# Reading an Antibody Interface on a STAS Domain Protein

The surface to be recognized here is mostly helical, and its chemistry is mixed. Greasy side chains such as Leu58, Ala59, Leu69 and Val88 sit among the aromatic rings of Tyr63 and Tyr66, the positive charges of Lys29 and Arg67, and the negative charges of Glu26, Glu74 and Glu86. A binder must cover the nonpolar patches without burying unpaired charge, and answer the charged residues with partners of opposite sign. The target is a STAS domain-containing protein from Sporomusaceae, and the sequence shown may be one domain of it.

Target sequence: MSILVKSDFEQVHINIGGDVCQEHIEFLKNKMLDHLQYGYRRIVLNLNAVGSCHAHALAMLSYVQYRMLTCDGELIIEDEQGIMEELVQA

The binder is an antibody Fv. H: marks its heavy chain and L: its light chain, and each is numbered sequentially from its first residue. Residues without a prefix belong to the target.

Starting design: VH: EVKLEESGGGLVQPGGSMKLSCVASGFSLSYAVMNWVRQSPEKGLDWVAEIANEEDGYVTHYAESVKGRFTISRDDSKNSVYLQMNNLRPEDTGIYYCTPGFLMASYWGQGTLVTVSA VL: DVVMTQTPLSLPVSLGDQASISCRSSQSLLHSKGNIYLHWFLQKPGQSPKLLIYKVSNRFSGVPERFSGSGSGTDFTLKISRVEAEDLGVYFCSQELPRRLTFGGGTKLEIK

All structures, contacts and effects described below were computed from modelled interfaces; none was measured by experiment. Each trial was compared with the running best, which at first was the starting design.

## Trial 1: H:Val33, H:Leu103 and L:Tyr54

Three mutations were made together: alanine in place of H:Val33, proline in place of H:Leu103, and glutamine in place of L:Tyr54. H:Val33, in CDR-H1, rested on Tyr63 and Tyr66. H:Leu103, in CDR-H3, touched Leu61, Ser62 and Ile77. L:Tyr54, in the framework, only grazed Glu85.

Our model estimated that the trio diminished binding, so the running best was kept. No reliable placement emerged for the new residues. Lost nonpolar surface at H:33 and H:103 may have contributed, but the shares cannot be separated.

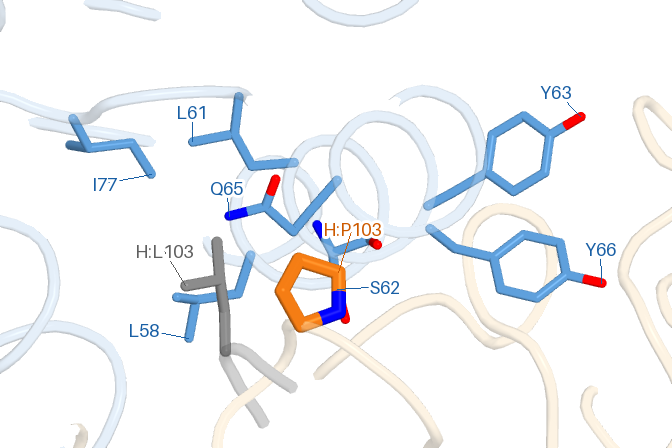
Proline (orange) in place of H:Leu103 (gray), laid onto the earlier design's pose, with target residues Leu58, Leu61, Ser62, Tyr63, Gln65, Tyr66 and Ile77 in blue. Throughout, dashed lines are the polar contacts of just the one model drawn; a bond that most other predictions lack is treated as absent in the text.

## Trial 2: L:Arg99

Phenylalanine was placed at L:Arg99, in CDR-L3, where the arginine hydrogen-bonded to Tyr66.

Consider this mutation, which was predicted to leave binding about the same; it was not carried forward. L:Phe99 made no steady contact of its own. Nearby, L:Leu97 reached Tyr66 and L:Ser32 hydrogen-bonded to Asp72, while H:Glu55 lost Leu33 and H:Leu103 lost Leu61. These small exchanges may have offset the missing hydrogen bond.

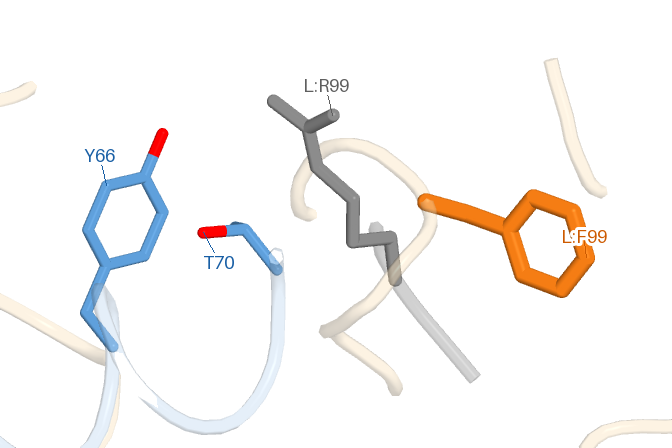
Phenylalanine in place of L:Arg99, with target residues Tyr66 and Thr70.

## Trial 3: H:Leu103

Arginine was placed at H:Leu103, the CDR-H3 residue lying against Leu61, Ser62 and Ile77.

Introduced into this binder, the mutation was a predicted setback for binding, and the running best stood. The arginine had no dependable modelled position. A long, charged side chain probably suits the nonpolar Leu61 and Ile77 poorly.

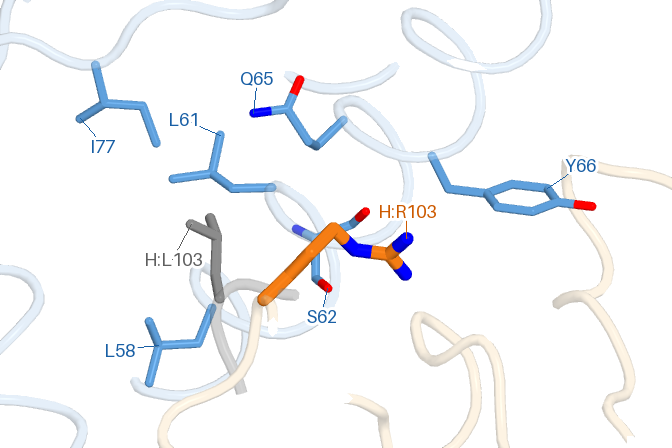
Arginine in place of H:Leu103, laid onto the earlier design's pose, with target residues Leu58, Leu61, Ser62, Gln65, Tyr66 and Ile77.

## Trial 4: H:Asp56

Asparagine was placed at H:Asp56, a CDR-H2 residue in contact with Tyr63.

Given this mutation, the binder would likely bind the target worse, and the aspartate was retained. The model gave no trustworthy pose for the asparagine. Since the two side chains are nearly equal in size, the loss of negative charge is the likeliest cause.

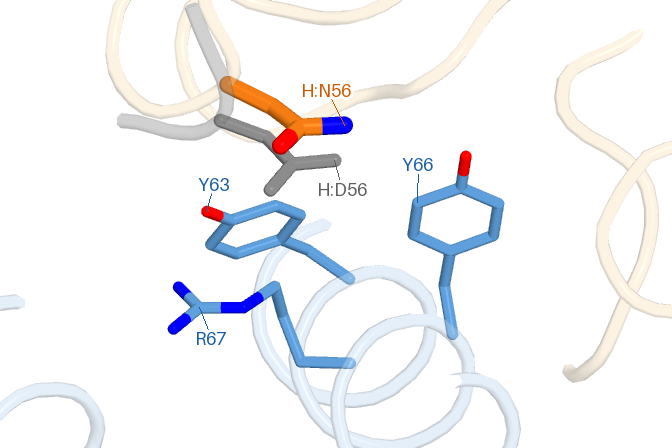
Asparagine in place of H:Asp56, with target residues Tyr63, Tyr66 and Arg67.

## Trial 5: H:Glu55, H:Asp56 and L:Asn35

Isoleucine replaced H:Glu55, valine replaced H:Asp56, and serine replaced L:Asn35. In CDR-H2, H:Glu55 formed a salt bridge with Lys29 and touched Leu33 and Tyr63, while H:Asp56 met Tyr63. In CDR-L1, L:Asn35 hydrogen-bonded to Glu74.

Our model estimated that the combination diminished binding, and none of it was kept. The new contacts could not be placed with confidence. Isoleucine cannot form a salt bridge with Lys29, which may be part of the loss, though no single mutation can be blamed.

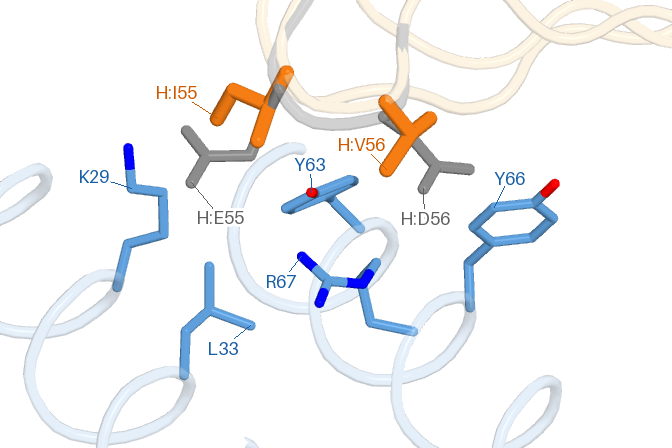
Isoleucine in place of H:Glu55 and valine in place of H:Asp56, with target residues Lys29, Leu33, Tyr63, Tyr66 and Arg67.

## Trial 6: H:Phe27, H:Asp56 and L:Tyr37

Glutamate replaced H:Phe27, tyrosine replaced H:Asp56, and lysine replaced L:Tyr37. H:Phe27, in CDR-H1, made only slight contact with His56 and Ala59. H:Asp56 lay against Tyr63, and L:Tyr37, in CDR-L1, hydrogen-bonded to Gln65.

Consider this set, which was predicted to worsen binding; the running best did not change. None of the three newcomers had a reliable pose. The set altered charge at every site, which may have hurt, but the contacts do not show where.

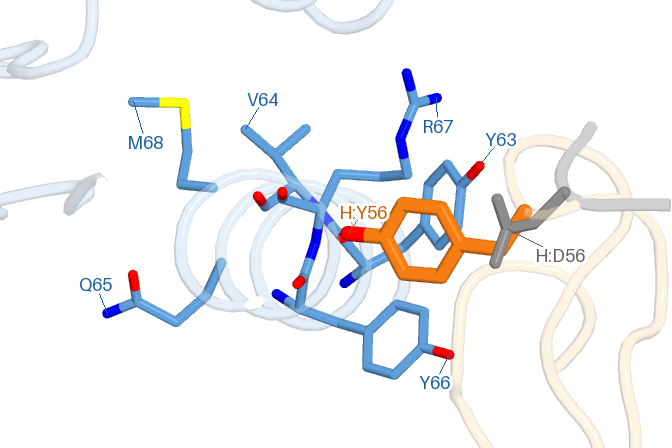
Tyrosine in place of H:Asp56, laid onto the earlier design's pose, with target residues Tyr63, Val64, Gln65, Tyr66, Arg67 and Met68.

## Trial 7: H:Tyr107

Aspartate was placed at H:Tyr107. This CDR-H3 tyrosine rested on Leu58 and Val88, and its side chain hydrogen-bonded to the backbone of Leu87 and Val88.

Introduced into this binder, the aspartate was a predicted setback for binding, and it was dropped. Its position was not resolved with confidence. A small charged group probably cannot replace an aromatic ring against Leu58 and Val88.

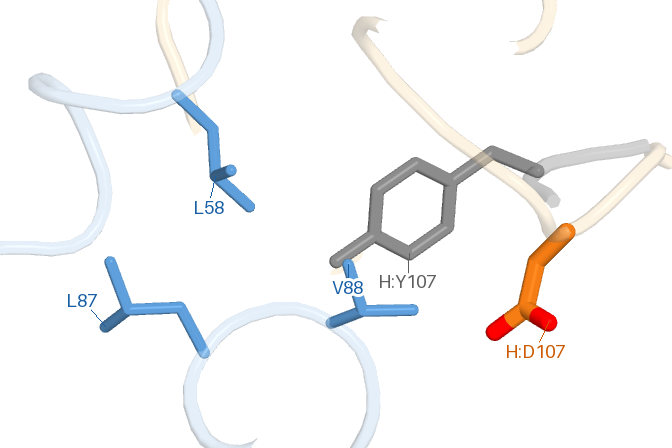
Aspartate in place of H:Tyr107, laid onto the earlier design's pose, with target residues Leu58, Leu87 and Val88.

## Trial 8: H:Gly101 and H:Phe102

Aspartate replaced H:Gly101 and serine replaced H:Phe102, neighbors in CDR-H3. The glycine's backbone hydrogen-bonded to Ser62, and the phenylalanine covered Tyr66 and Leu69.

Given both mutations, the binder would likely bind the target worse, so neither was adopted. No firm contacts could be assigned to them. Serine offers far less nonpolar surface than phenylalanine, a plausible cause, but the pair was not separated.

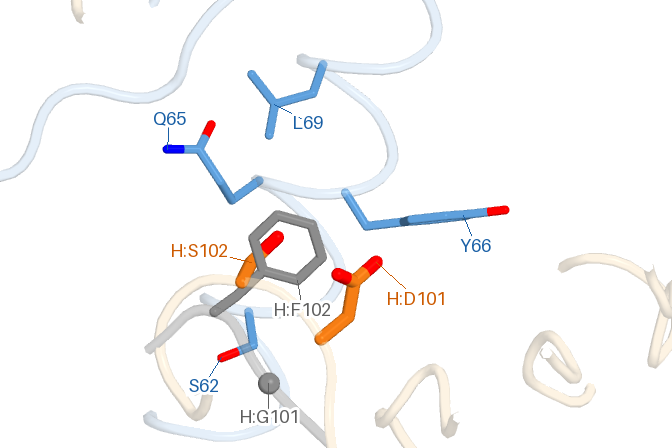
Aspartate in place of H:Gly101 and serine in place of H:Phe102, with target residues Ser62, Gln65, Tyr66 and Leu69.

## Trial 9: H:Tyr31 and H:Tyr107

Asparagine replaced H:Tyr31 and histidine replaced H:Tyr107. H:Tyr31, in CDR-H1, touched Ile25, Lys29, Ala59 and Met60 and hydrogen-bonded to Glu26. H:Tyr107 kept the Leu58 and Val88 contacts described in Trial 7.

Our model estimated that the pair diminished binding, and both tyrosines stayed. The replacements had no well-defined pose. Both are smaller and more polar than tyrosine, so lost nonpolar cover is a reasonable joint explanation.

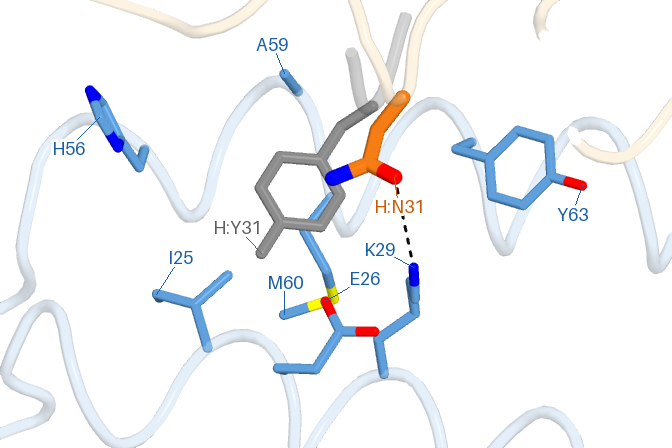
Asparagine in place of H:Tyr31, with target residues Ile25, Glu26, Lys29, His56, Ala59, Met60 and Tyr63.

## Trial 10: L:Lys33

Valine was placed at L:Lys33, in CDR-L1. The lysine was loosely near Arg41, Arg42, Asp72 and Glu74, with no firm contact.

Consider this mutation, which was predicted to improve binding; L:Val33 was carried forward in a new running best. The valine settled against Gly73 and Glu74. Removing a positive charge close to two arginines may have helped.

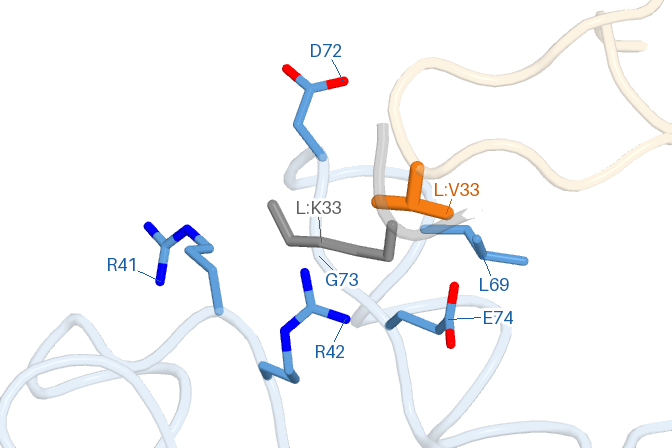
Valine in place of L:Lys33, with target residues Arg41, Arg42, Leu69, Asp72, Gly73 and Glu74.

## Trial 11: H:Asp56, H:Met104 and L:His31

Tyrosine replaced H:Asp56, phenylalanine replaced H:Met104, and methionine replaced L:His31. In the running best, H:Asp56 touched and hydrogen-bonded to Tyr63. H:Met104, in CDR-H3, met Leu58, Ala59 and Ser62. L:His31, in CDR-L1, lay against Leu69 and Asp72, and its side chain hydrogen-bonded to the backbone of Leu69.

Introduced into this binder, the trio was a large predicted setback for binding, and it was set aside. No credible pose was found for it. Methionine cannot replace histidine's side-chain hydrogen bond, one possible factor among three.

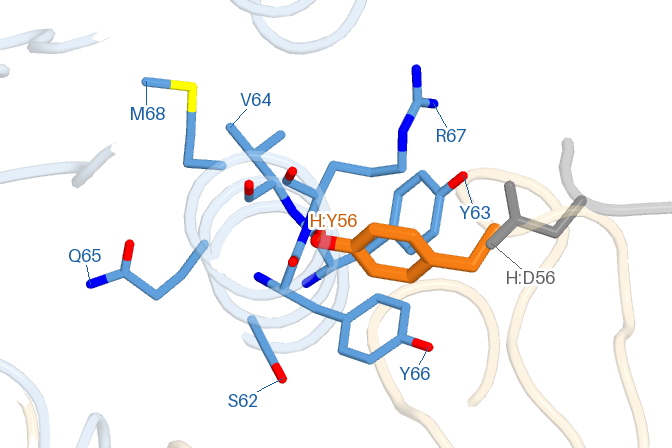
Tyrosine in place of H:Asp56, laid onto the earlier design's pose, with target residues Ser62, Tyr63, Val64, Gln65, Tyr66, Arg67 and Met68.

## Trial 12: H:Phe102 and L:Val33

Serine replaced H:Phe102 and asparagine replaced L:Val33. H:Phe102 now covered Gln65, Tyr66 and Leu69, with a backbone hydrogen bond to Ser62. L:Val33 touched Gly73 and Glu74.

Given this pair, the binder would likely bind the target far worse, and the running best was unchanged. Neither new side chain was placed reliably. Loss of the aromatic ring is again a plausible cause, but the effect of asparagine remains unknown.

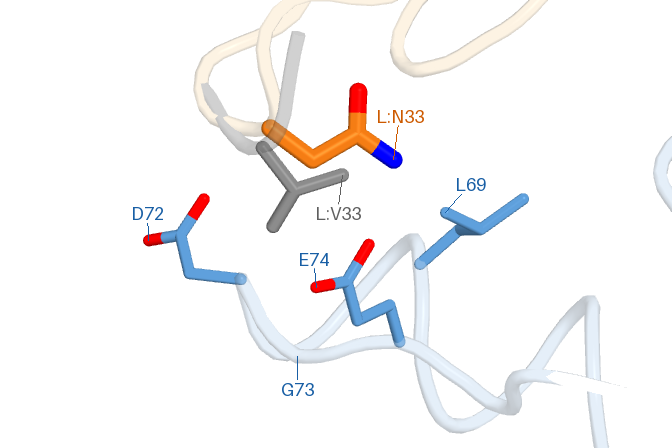
Asparagine in place of L:Val33, with target residues Leu69, Asp72, Gly73 and Glu74.

## Trial 13: H:Gly101, H:Leu103 and H:Tyr107

Three CDR-H3 mutations came together: aspartate in place of H:Gly101, glycine in place of H:Leu103, and isoleucine in place of H:Tyr107. In the running best, H:Gly101 had no steady contact, H:Leu103 touched Ser62, Gln65 and Gln89, and H:Tyr107 met Leu58.

Our model estimated that the set boosted binding, and all three entered the new running best. The backbone of H:Asp101 hydrogen-bonded to Ser62, H:Gly103 touched nothing steadily, and H:Ile107 met Val88. Elsewhere, H:Phe27 reached Ala55, H:Glu55 formed a salt bridge with Arg67, and L:Tyr37 hydrogen-bonded to Glu74. The added charge pairing may have helped, but no one mutation earns the credit.

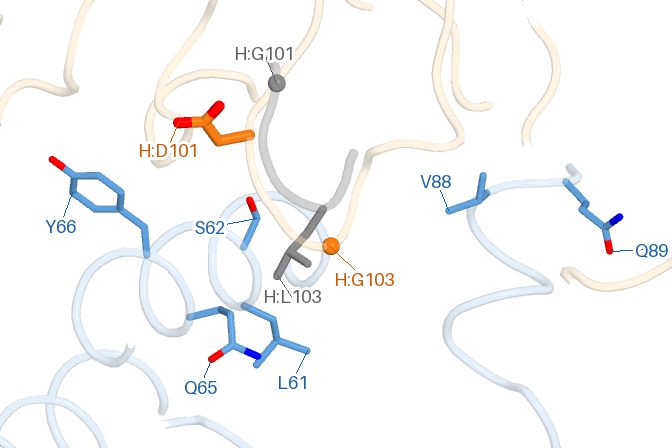
Glycine in place of H:Leu103 and aspartate in place of H:Gly101, with target residues Leu61, Ser62, Gln65, Tyr66, Val88 and Gln89.

## Trial 14: L:Tyr37

Arginine was placed at L:Tyr37, which hydrogen-bonded to Gln65 and Glu74 and lay against Leu69.

Consider this mutation, which was predicted to worsen binding greatly; the tyrosine remained. The arginine's contacts were left unresolved. Arginine lacks the aromatic ring that covered Leu69, a likely reason for the loss.

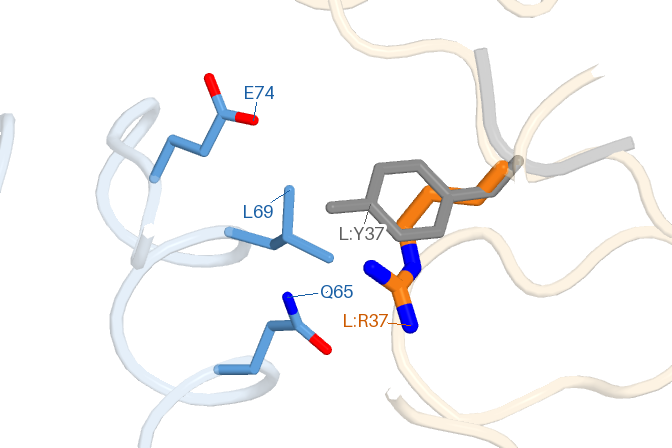
Arginine in place of L:Tyr37, with target residues Gln65, Leu69 and Glu74.

## Trial 15: H:Ile107

Tyrosine was returned to H:Ile107, which had rested on Val88, while H:Asp101 and H:Gly103 stayed.

Introduced into this binder, the tyrosine was a large predicted setback for binding, and H:Ile107 was kept. The tyrosine met Leu58 instead of Val88. L:Ser32 gained a hydrogen bond to Asp72, but H:Phe27 lost Ala55, H:Val33 lost Tyr66, and H:Glu55 lost its salt bridge with Arg67. That lost charge pairing may explain part of the drop.

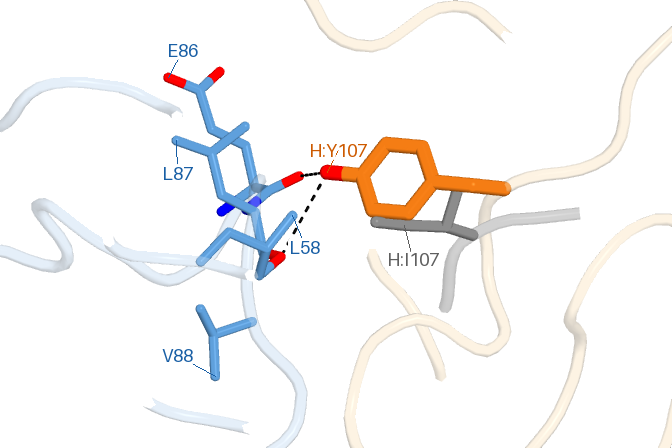
Tyrosine in place of H:Ile107, with target residues Leu58, Glu86, Leu87 and Val88.

## Trial 16: H:Glu55 and H:Ile107

Aspartate replaced H:Glu55, and tyrosine again replaced H:Ile107. H:Glu55 formed salt bridges with Lys29 and Arg67 and touched Tyr63; H:Ile107 met Val88.

Given both mutations, the binder would likely bind the target far better, and the pair joined the running best. H:Asp55 kept the salt bridge with Lys29 and the contact with Tyr63, and H:Tyr107 met Leu58. H:Phe102 reached Ala90, and the backbones of H:Ala105 and H:Ser106 hydrogen-bonded to Gln89. Contacts from H:Phe27 to Ala55 and H:Val33 to Tyr66 were lost, as was the backbone hydrogen bond from H:Phe102 to Ser62. Trial 15 tested the same tyrosine with glutamate at H:55, so the shorter acid made the difference in that setting, perhaps by letting CDR-H3 settle differently. Aspartate beside H:Ile107 was not tested.

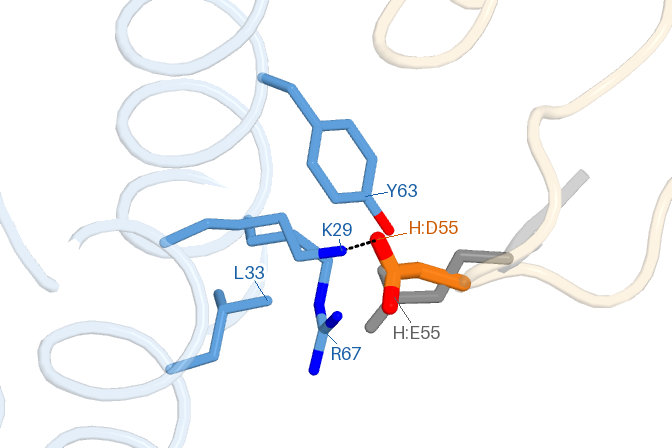
Aspartate in place of H:Glu55, with target residues Lys29, Leu33, Tyr63 and Arg67.

## The overall best design

The design from Trial 16 was the overall best, with a large predicted gain over the start. It carries H:Asp55, H:Asp101, H:Gly103 and L:Val33; H:Tyr107 is the original residue, restored.

Final design: VH: EVKLEESGGGLVQPGGSMKLSCVASGFSLSYAVMNWVRQSPEKGLDWVAEIANEDDGYVTHYAESVKGRFTISRDDSKNSVYLQMNNLRPEDTGIYYCTPDFGMASYWGQGTLVTVSA VL: DVVMTQTPLSLPVSLGDQASISCRSSQSLLHSVGNIYLHWFLQKPGQSPKLLIYKVSNRFSGVPERFSGSGSGTDFTLKISRVEAEDLGVYFCSQELPRRLTFGGGTKLEIK

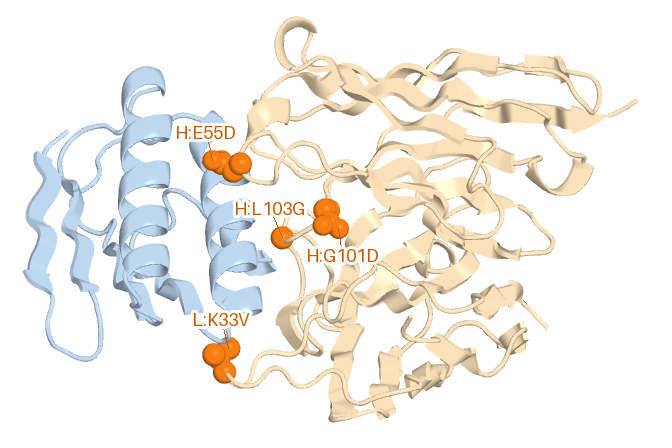
The whole final complex, target in pale blue and binder in pale orange, with the side chains that differ from the start as orange spheres.

## What this target wants from a binder

The predictions favor acidic side chains in CDR-H2. At H:55, an acid pairs with Lys29, and aspartate outdid glutamate when H:107 was tyrosine. At H:56, aspartate was better than asparagine, its only replacement tested alone; valine and tyrosine also fared badly, but in combinations.

In CDR-H3, the predictions favor an aromatic residue at H:102, over Gln65, Tyr66, Leu69 and Ala90, although serine there was tried only alongside other changes. H:103 should not carry arginine; glycine was acceptable within a successful set. H:107 depends on its surroundings: aspartate was harmful, and tyrosine was favored with aspartate at H:55 but not with glutamate. H:Met104, on Leu58 and Ala59, and H:Tyr31, by Lys29 and Glu26, also seem worth keeping, though each was tested only in company.

In the light chain, the predictions favor tyrosine at L:37, where arginine was strongly disfavored, and valine rather than lysine at L:33. L:99 appears more forgiving. Above all, they advise against placing charge on the nonpolar patches or removing the acids that face Lys29 and Tyr63.